Scientist: The target is a PDZ domain-containing protein from Pseudomonadota, possibly just one domain of it: MSGSGGGGGGGGGAADWDISCDTLVIETQLTSPNAAVIAGIQVNDVLPVESRQMNGMTVVVVVHNGQVAGGLAAPQLQRLRECMNAGTDYEAKVLSKSNGQVRVSVRPVSL

The starting design is a 68-residue minibinder: GYTFHFFIDDKYREKIKKKIKKFLSNFFPPDEKLTVEVHRDKYGEYYAYVYDENGNIVFAFFMDLDNQ

Modelled complex:
Amino acid sequence: MSGSGGGGGGGGGAADWDISCDTLVIETQLTSPNAAVIAGIQVNDVLPVESRQMNGMTVVVVVHNGQVAGGLAAPQLQRLRECMNAGTDYEAKVLSKSNGQVRVSVRPVSL
Amino acid sequence: GYTFHFFIDDKYREKIKKKIKKFLSNFFPPDEKLTVEVHRDKYGEYYAYVYDENGNIVFAFFMDLDNQ
């Protein structure tokens, strides 16, 4: 039973706080990186995270100048998808760039 | 080639397998050794994780087949 209020009489409904979209942070490497796009990316760049339709599938991607830089594939991806569908926007901060690979920290966008 | 592990209803497996093979051919050569796990979430959306031969996640995506 999550999120109970004060006393048994005060907290009749349980709040579902198992997922906090505002605190979800994912550190991962971009999948299928686009070499031409990532050539223009630098460490500490902050890039939008978007859902894109590709050939009838939905891919969560990191975008640079309107172009897909690469995809996100991490164990937490299902939770990220839920949070994005619920209205939370995410951004990817570039942590490292080496050997054609880009590592990012995905975090909620500060309003 | 691709090896599939399905955690979903049998009647959709071949349809999903064909769609995923076509989709992944845009990103990986056909002889790449990949393992694809196919799941359905609590909201009815299908999703897949793609692993390389070393067990690393190399791609992931979602699909909705309820309108099929």

Where does it sit?

Colleague: Structures and binding effects alike come from computed models of the complex, not from measurements. The binder's fourth strand pairs with the target through a backbone hydrogen bond from Phe62 to target Thr58. Its sheet also meets the target's Ala73 to Pro75 loop and the helix carrying Leu77, Gln78, Arg81 and Glu82.

Scientist: Say what Phe62Tyr does to the interaction with the target.

Colleague: It is predicted to loosen it, so the start remains the working design. Tyrosine keeps the backbone bond to target Thr58 and the packing against Leu77 and Arg81, but loses Gln78. The added hydroxyl may fit poorly against this helix.

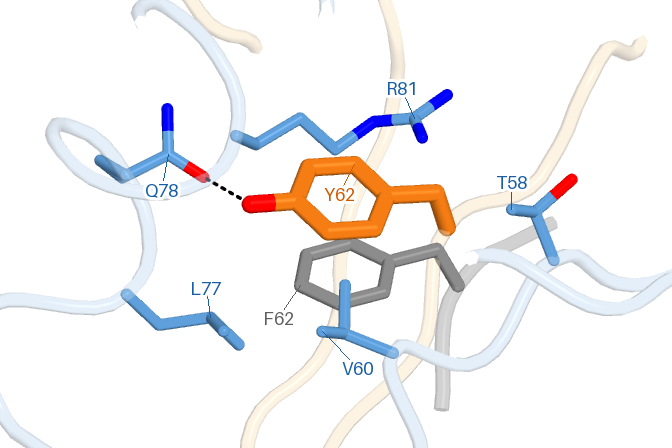
Phe62Tyr is shown with the old side chain gray, the new one orange, and target Thr58, Leu77, Gln78 and Arg81 blue. Dashes in these pictures mark polar contacts in a single prediction; the text follows the consensus of the predictions, so the two can differ.

Scientist: Briefly: Lys21Arg and binding?

Colleague: No predicted effect, so lysine stays. Both side chains are positive, and neither makes lasting contact with the target from the binder's helix.

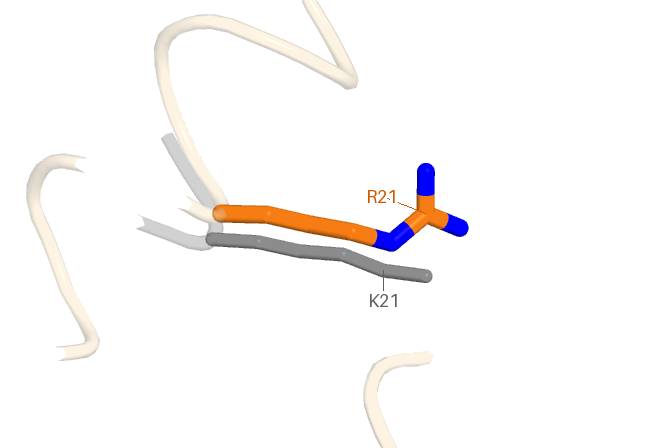
Lys21Arg is shown, with no target residue close enough to draw.

Scientist: Would Ala48Ile make the binder better?

Colleague: Probably, yes, by the prediction, and this mutant becomes the working design. Neither residue, on the third strand, steadily touches the target. Elsewhere, binder Phe62 gains target Val60, while binder Phe59 loses target Val59. Isoleucine favors strands and may firm up the sheet, but the contacts don't establish that.

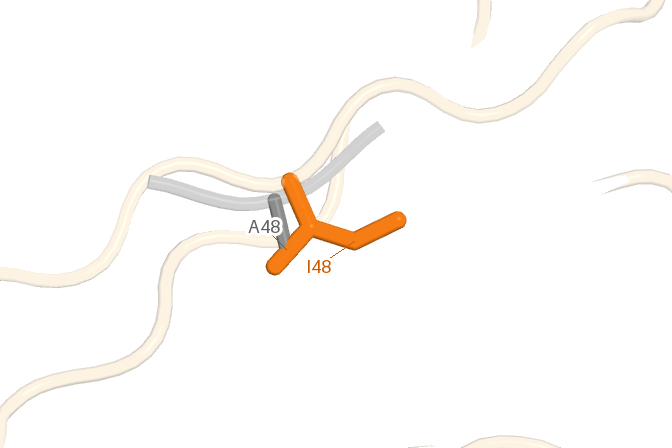
Ala48Ile is shown, with no target residue nearby.

Scientist: If the binder carried Phe62Glu, would its binding get stronger?

Colleague: No, it is expected to weaken instead. Glutamate keeps the backbone bond and forms a salt bridge with target Arg81, but gives up the ring's packing on Val60, Leu77 and Gln78. The binder shifts, and its Glu45 loses its own bridge to Arg81. The new charge pair apparently cannot repay those losses.

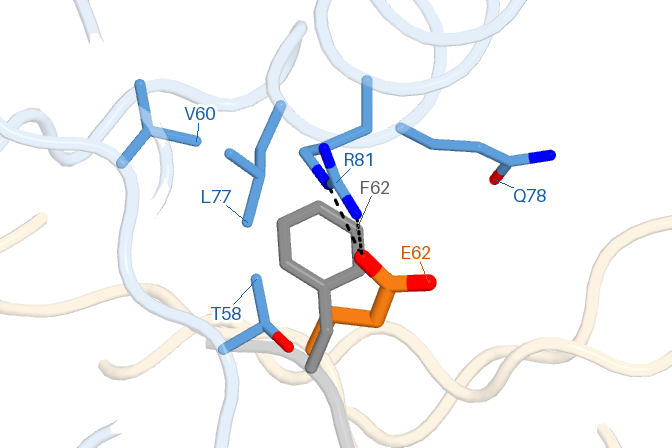
Phe62Glu is shown with target Thr58, Val60, Leu77, Gln78 and Arg81.

Scientist: Say what Lys19Glu does to the interaction.

Colleague: Nothing notable; the modelled interaction holds, and lysine stays. Either residue only grazes target Met57 from the binder's helix, which may be why reversing the charge matters so little.

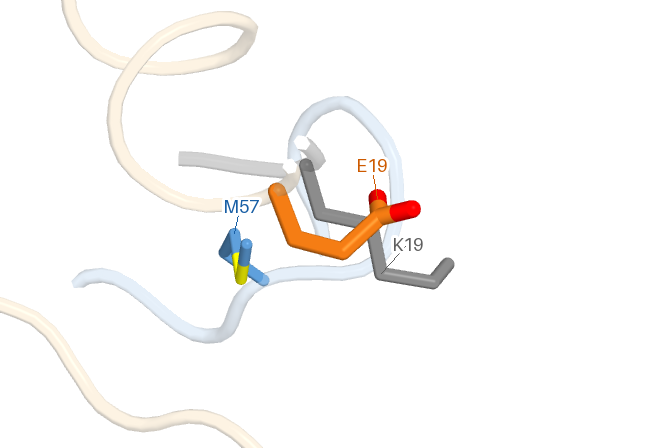
Lys19Glu is shown with target Met57.

Scientist: Briefly: Glu45Arg and binding?

Colleague: Impairs it, in the prediction. Glu45, on the third strand, forms a salt bridge with target Arg81. Arginine cannot pair with another positive charge and merely brushes target Asn85. The hydrogen bond from binder Asp41 to target Gln78 also disappears.

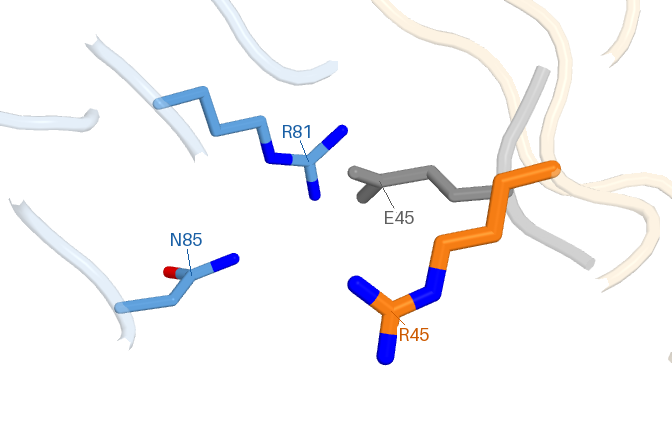
Glu45Arg is shown with target Arg81 and Asn85.

Scientist: Would Tyr43Val make the binder better?

Colleague: Probably not; predicted binding looks unchanged, so tyrosine stays. It rests against target Glu82 from a binder loop, whereas valine makes no lasting contact. Binder Asp41 again loses its bond to target Gln78, suggesting that neither contact is essential.

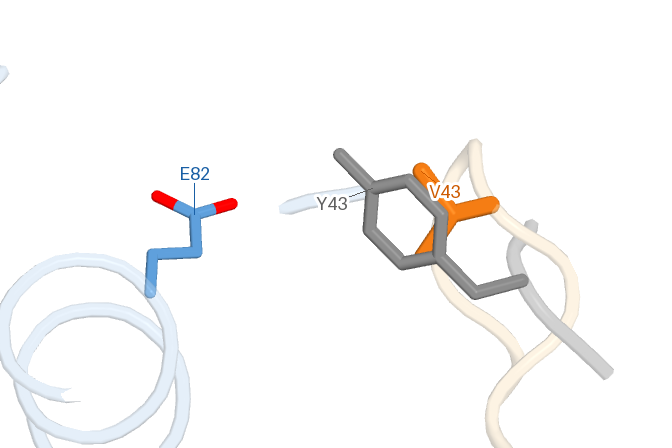
Tyr43Val is shown with target Glu82.

Scientist: If the binder carried Phe59Met, would its binding get stronger?

Colleague: No, computed binding stays about the same, and phenylalanine is kept. Its ring, on the fourth strand, lies against target Ser32, while methionine only skims Ser32 and Ala73. Binder Phe27 gains target Met54 as binder Phe62 loses Val60, perhaps an even trade.

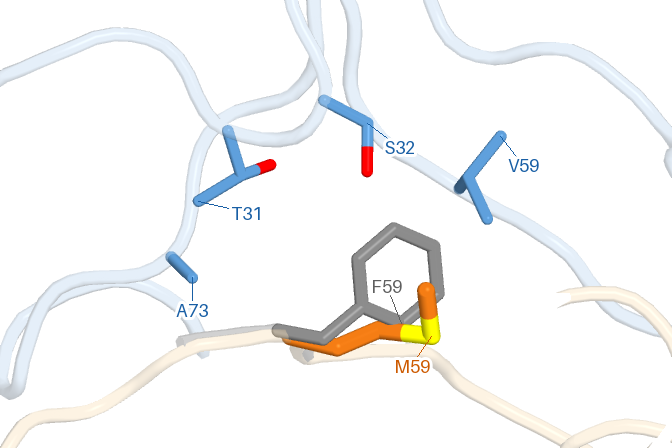
Phe59Met is shown with target Thr31, Ser32, Val59 and Ala73.

Scientist: Say what Tyr49Trp does to the interaction.

Colleague: It loosens the predicted interaction. Tyr49, on the third strand, packs against target Leu77 and hydrogen-bonds to the backbone of Pro75. Tryptophan instead lies along target Ala73, Ala74 and Pro75, and binder Ile57 loses Ala74, among other rearrangements. The larger ring may not fit where tyrosine sits.

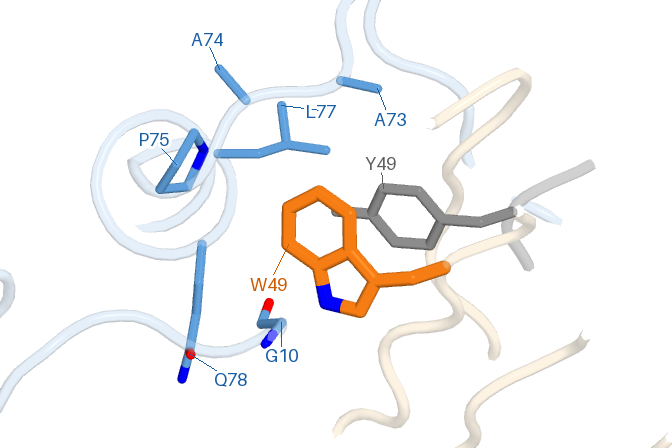
Tyr49Trp is shown with target Ala73, Ala74, Pro75 and Leu77.

Scientist: Briefly: Tyr49Phe and binding?

Colleague: No appreciable effect is predicted, and tyrosine stays. Phenylalanine loses the hydrogen bond to target Pro75 but retains Leu77. Taken with the tryptophan mutant, this suggests that the ring's placement against Leu77 matters more than the hydroxyl.

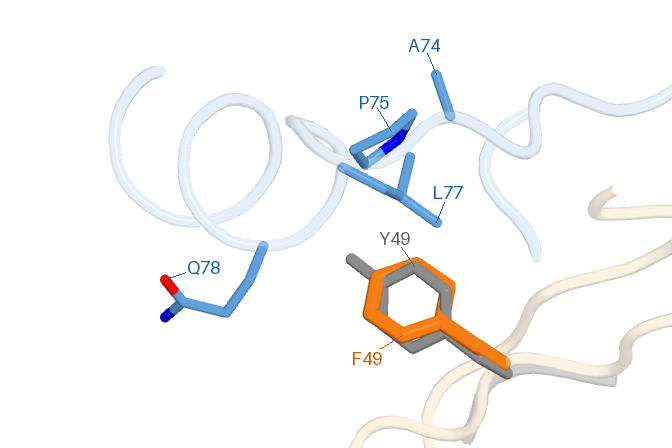
Tyr49Phe is shown with target Ala74, Pro75, Leu77 and Gln78.

Scientist: Would Ile57Met make the binder better?

Colleague: Probably, yes; predicted binding improves, and it joins Ala48Ile in the working design. From a binder loop, isoleucine covers target Ala73 and Ala74. Methionine extends that to Pro75, which binder Tyr49 now packs against too, although binder Phe62 loses Val60. A longer, unbranched chain plausibly follows this nonpolar loop more closely.

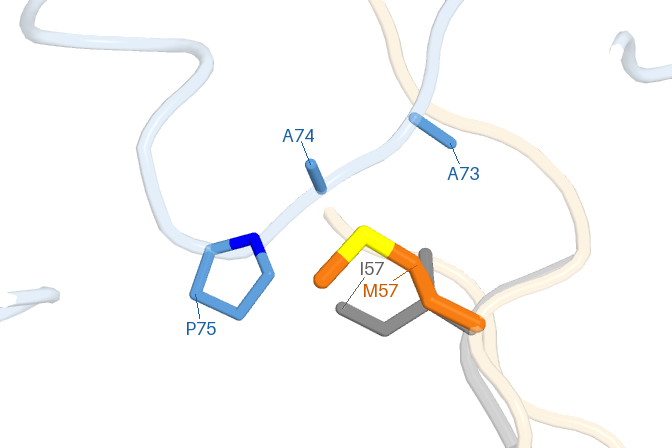
Ile57Met is shown with target Ala73, Ala74 and Pro75.

Scientist: If the binder carried Glu45Ala, would its binding get stronger?

Colleague: No, it is predicted to weaken. Alanine hardly reaches target Arg81, and binder Tyr49 loses contacts with target Pro75 and Gln78. Binder Asp64 picks up a salt bridge to Arg81, apparently without making up the difference. Both substitutions at 45 point to the value of its charge pair.

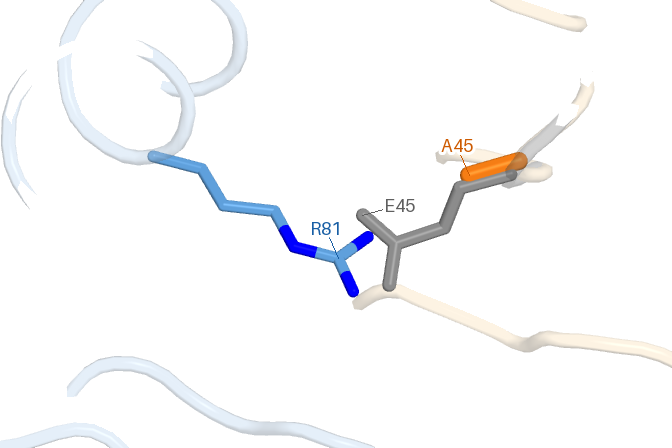
Glu45Ala is shown with target Arg81.

Scientist: Say what Ala60Ser does to the interaction.

Colleague: It loosens it in the models. Both residues sit against target Ala73 from the fourth strand, so the contacts alone don't explain it. Possibly the hydroxyl sheds water without finding a hydrogen-bond partner.

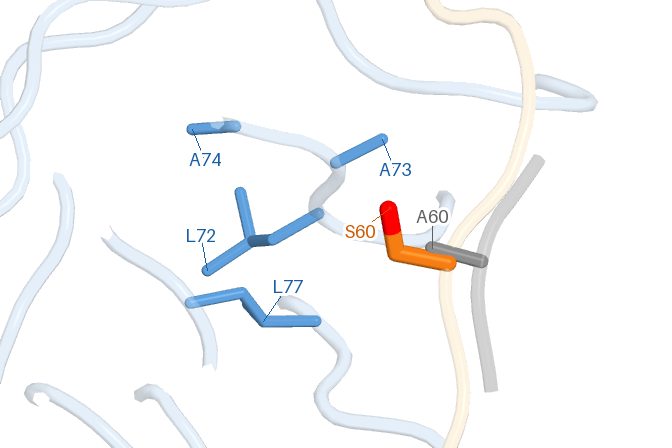
Ala60Ser is shown with target Leu72, Ala73, Ala74 and Leu77.

Scientist: Briefly: Glu14Asp and binding?

Colleague: No computed effect to speak of, so glutamate stays. The substitution shortens a side chain on the binder's helix while keeping its charge, and neither version steadily engages the target.

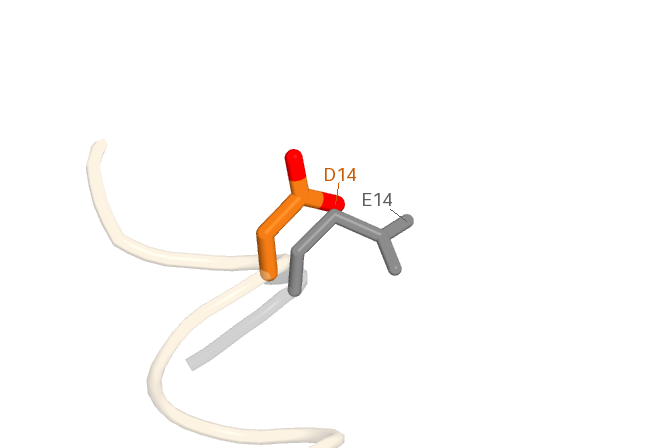
Glu14Asp is shown, with no target residue within drawing range.

Scientist: Would Phe59Met make the binder better now that it carries Ile57Met?

Colleague: Probably not; the prediction again looks unchanged, and phenylalanine stays. Either residue now only brushes target Thr31, Ser32 and Ala73, so the position seems peripheral. Binder Phe27 again picks up target Met54, with no evident benefit.

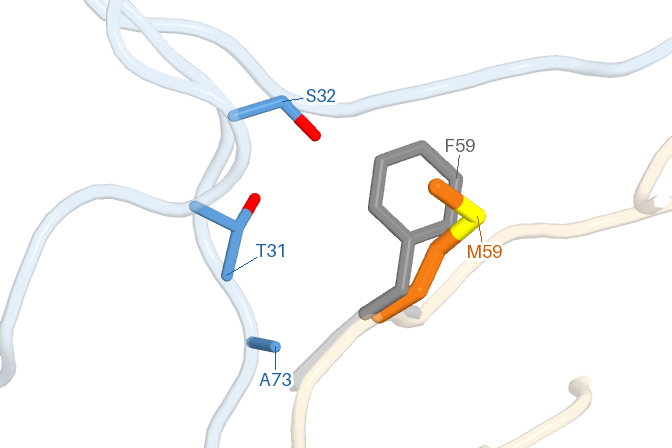
Phe59Met is shown with target Thr31, Ser32 and Ala73.

Scientist: If the binder carried Tyr43Lys, would its binding get stronger?

Colleague: No, it is expected to stay about the same, so tyrosine remains. Lysine could in principle pair with target Glu82, but it loses tyrosine's contact there and forms no stable bridge. Binder Asp41 also stops packing against target Gln78. A nearby opposite charge does not guarantee a partnership.

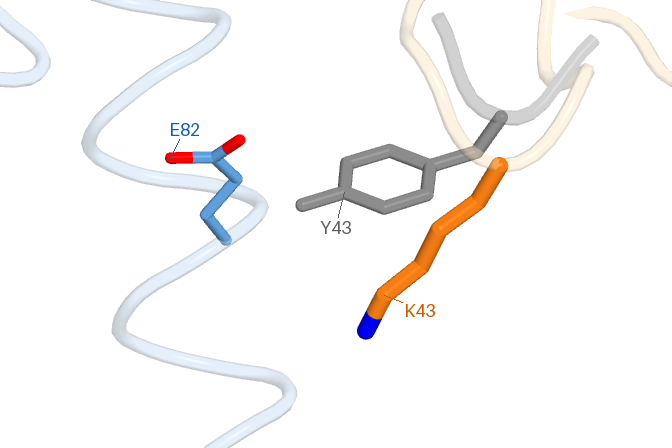
Tyr43Lys is shown with target Glu82.

Scientist: Say what Ala60Asp does to the interaction.

Colleague: It is predicted to loosen it severely. Alanine sits against target Ala73, but with aspartate the binder cannot be placed reliably, so there are no new contacts to interpret. As with serine, I suspect polarity or extra bulk is unwelcome here, and burying a full charge would cost much more.

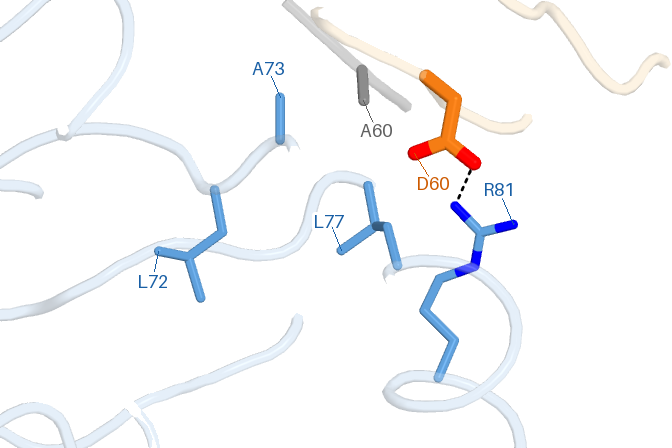
Ala60Asp is shown with target Leu72, Ala73, Leu77 and Arg81.

Scientist: Briefly: the binder's Met57Phe and binding?

Colleague: Impairs it, as modelled, so methionine stays. Both residues touch target Ala73, Ala74 and Pro75, leaving no lost contact to blame. A rigid ring may adapt to that loop less well than a flexible chain.

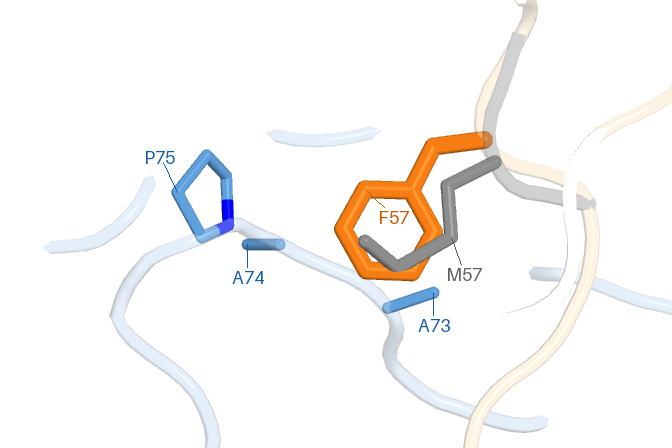
Binder Met57Phe is shown with target Ala73, Ala74 and Pro75.

Scientist: Would Phe62Gly make the binder better?

Colleague: Probably not; predicted binding looks far worse. The backbone bond to target Thr58 survives, but the packing against Thr58, Leu77, Gln78 and Arg81 vanishes, and binder Asp41 ends up near the like charge of target Glu82. Glycine may also loosen the strand. Backbone pairing alone seems insufficient.

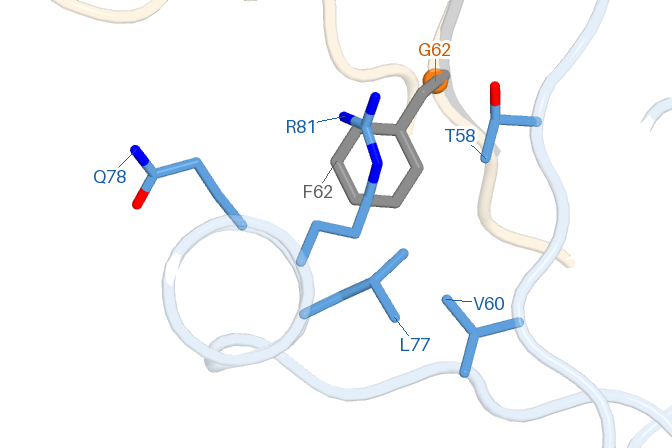
Phe62Gly is shown with target Thr58, Val60, Leu77, Gln78 and Arg81.

Scientist: Which design comes out best overall?

Colleague: The one carrying Ala48Ile and Ile57Met, which has a confidently modelled interface and is predicted to bind better than the start: GYTFHFFIDDKYREKIKKKIKKFLSNFFPPDEKLTVEVHRDKYGEYYIYVYDENGNMVFAFFMDLDNQ

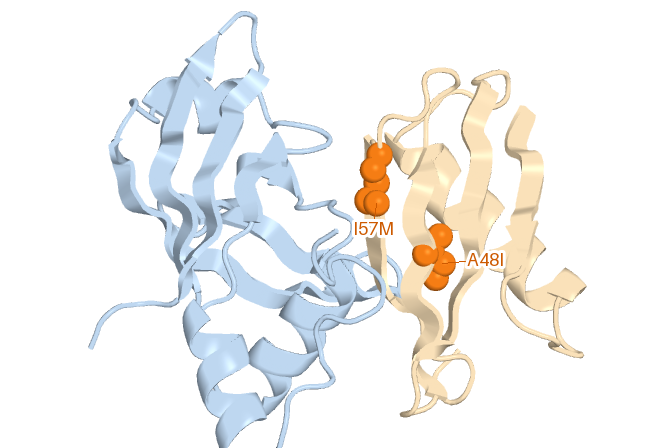
The whole final complex is shown with the target pale blue, the binder pale orange, and the Ala48Ile and Ile57Met side chains as orange spheres.

Scientist: So what does this target want from a binder?

Colleague: The predictions favor a strand paired with target Thr58, with phenylalanine at binder position 62 against target Leu77, Gln78 and Arg81, and a small, nonpolar alanine at 60 against target Ala73. They also favor glutamate at 45 for target Arg81, tyrosine or phenylalanine at 49 for target Leu77, and flexible methionine at 57 along the target's Ala73 to Pro75 loop. Isoleucine at 48 seems to help indirectly.

Binder Phe23, Phe61 and Met63 gather around target Met57, though no mutant tests them. Binder positions 14, 19, 21, 43 and 59 tolerate the substitutions tried. The predictions argue against polar or charged residues at 60, removing or hydroxylating the ring at 62, losing the negative charge at 45, and placing tryptophan at 49 or phenylalanine at 57.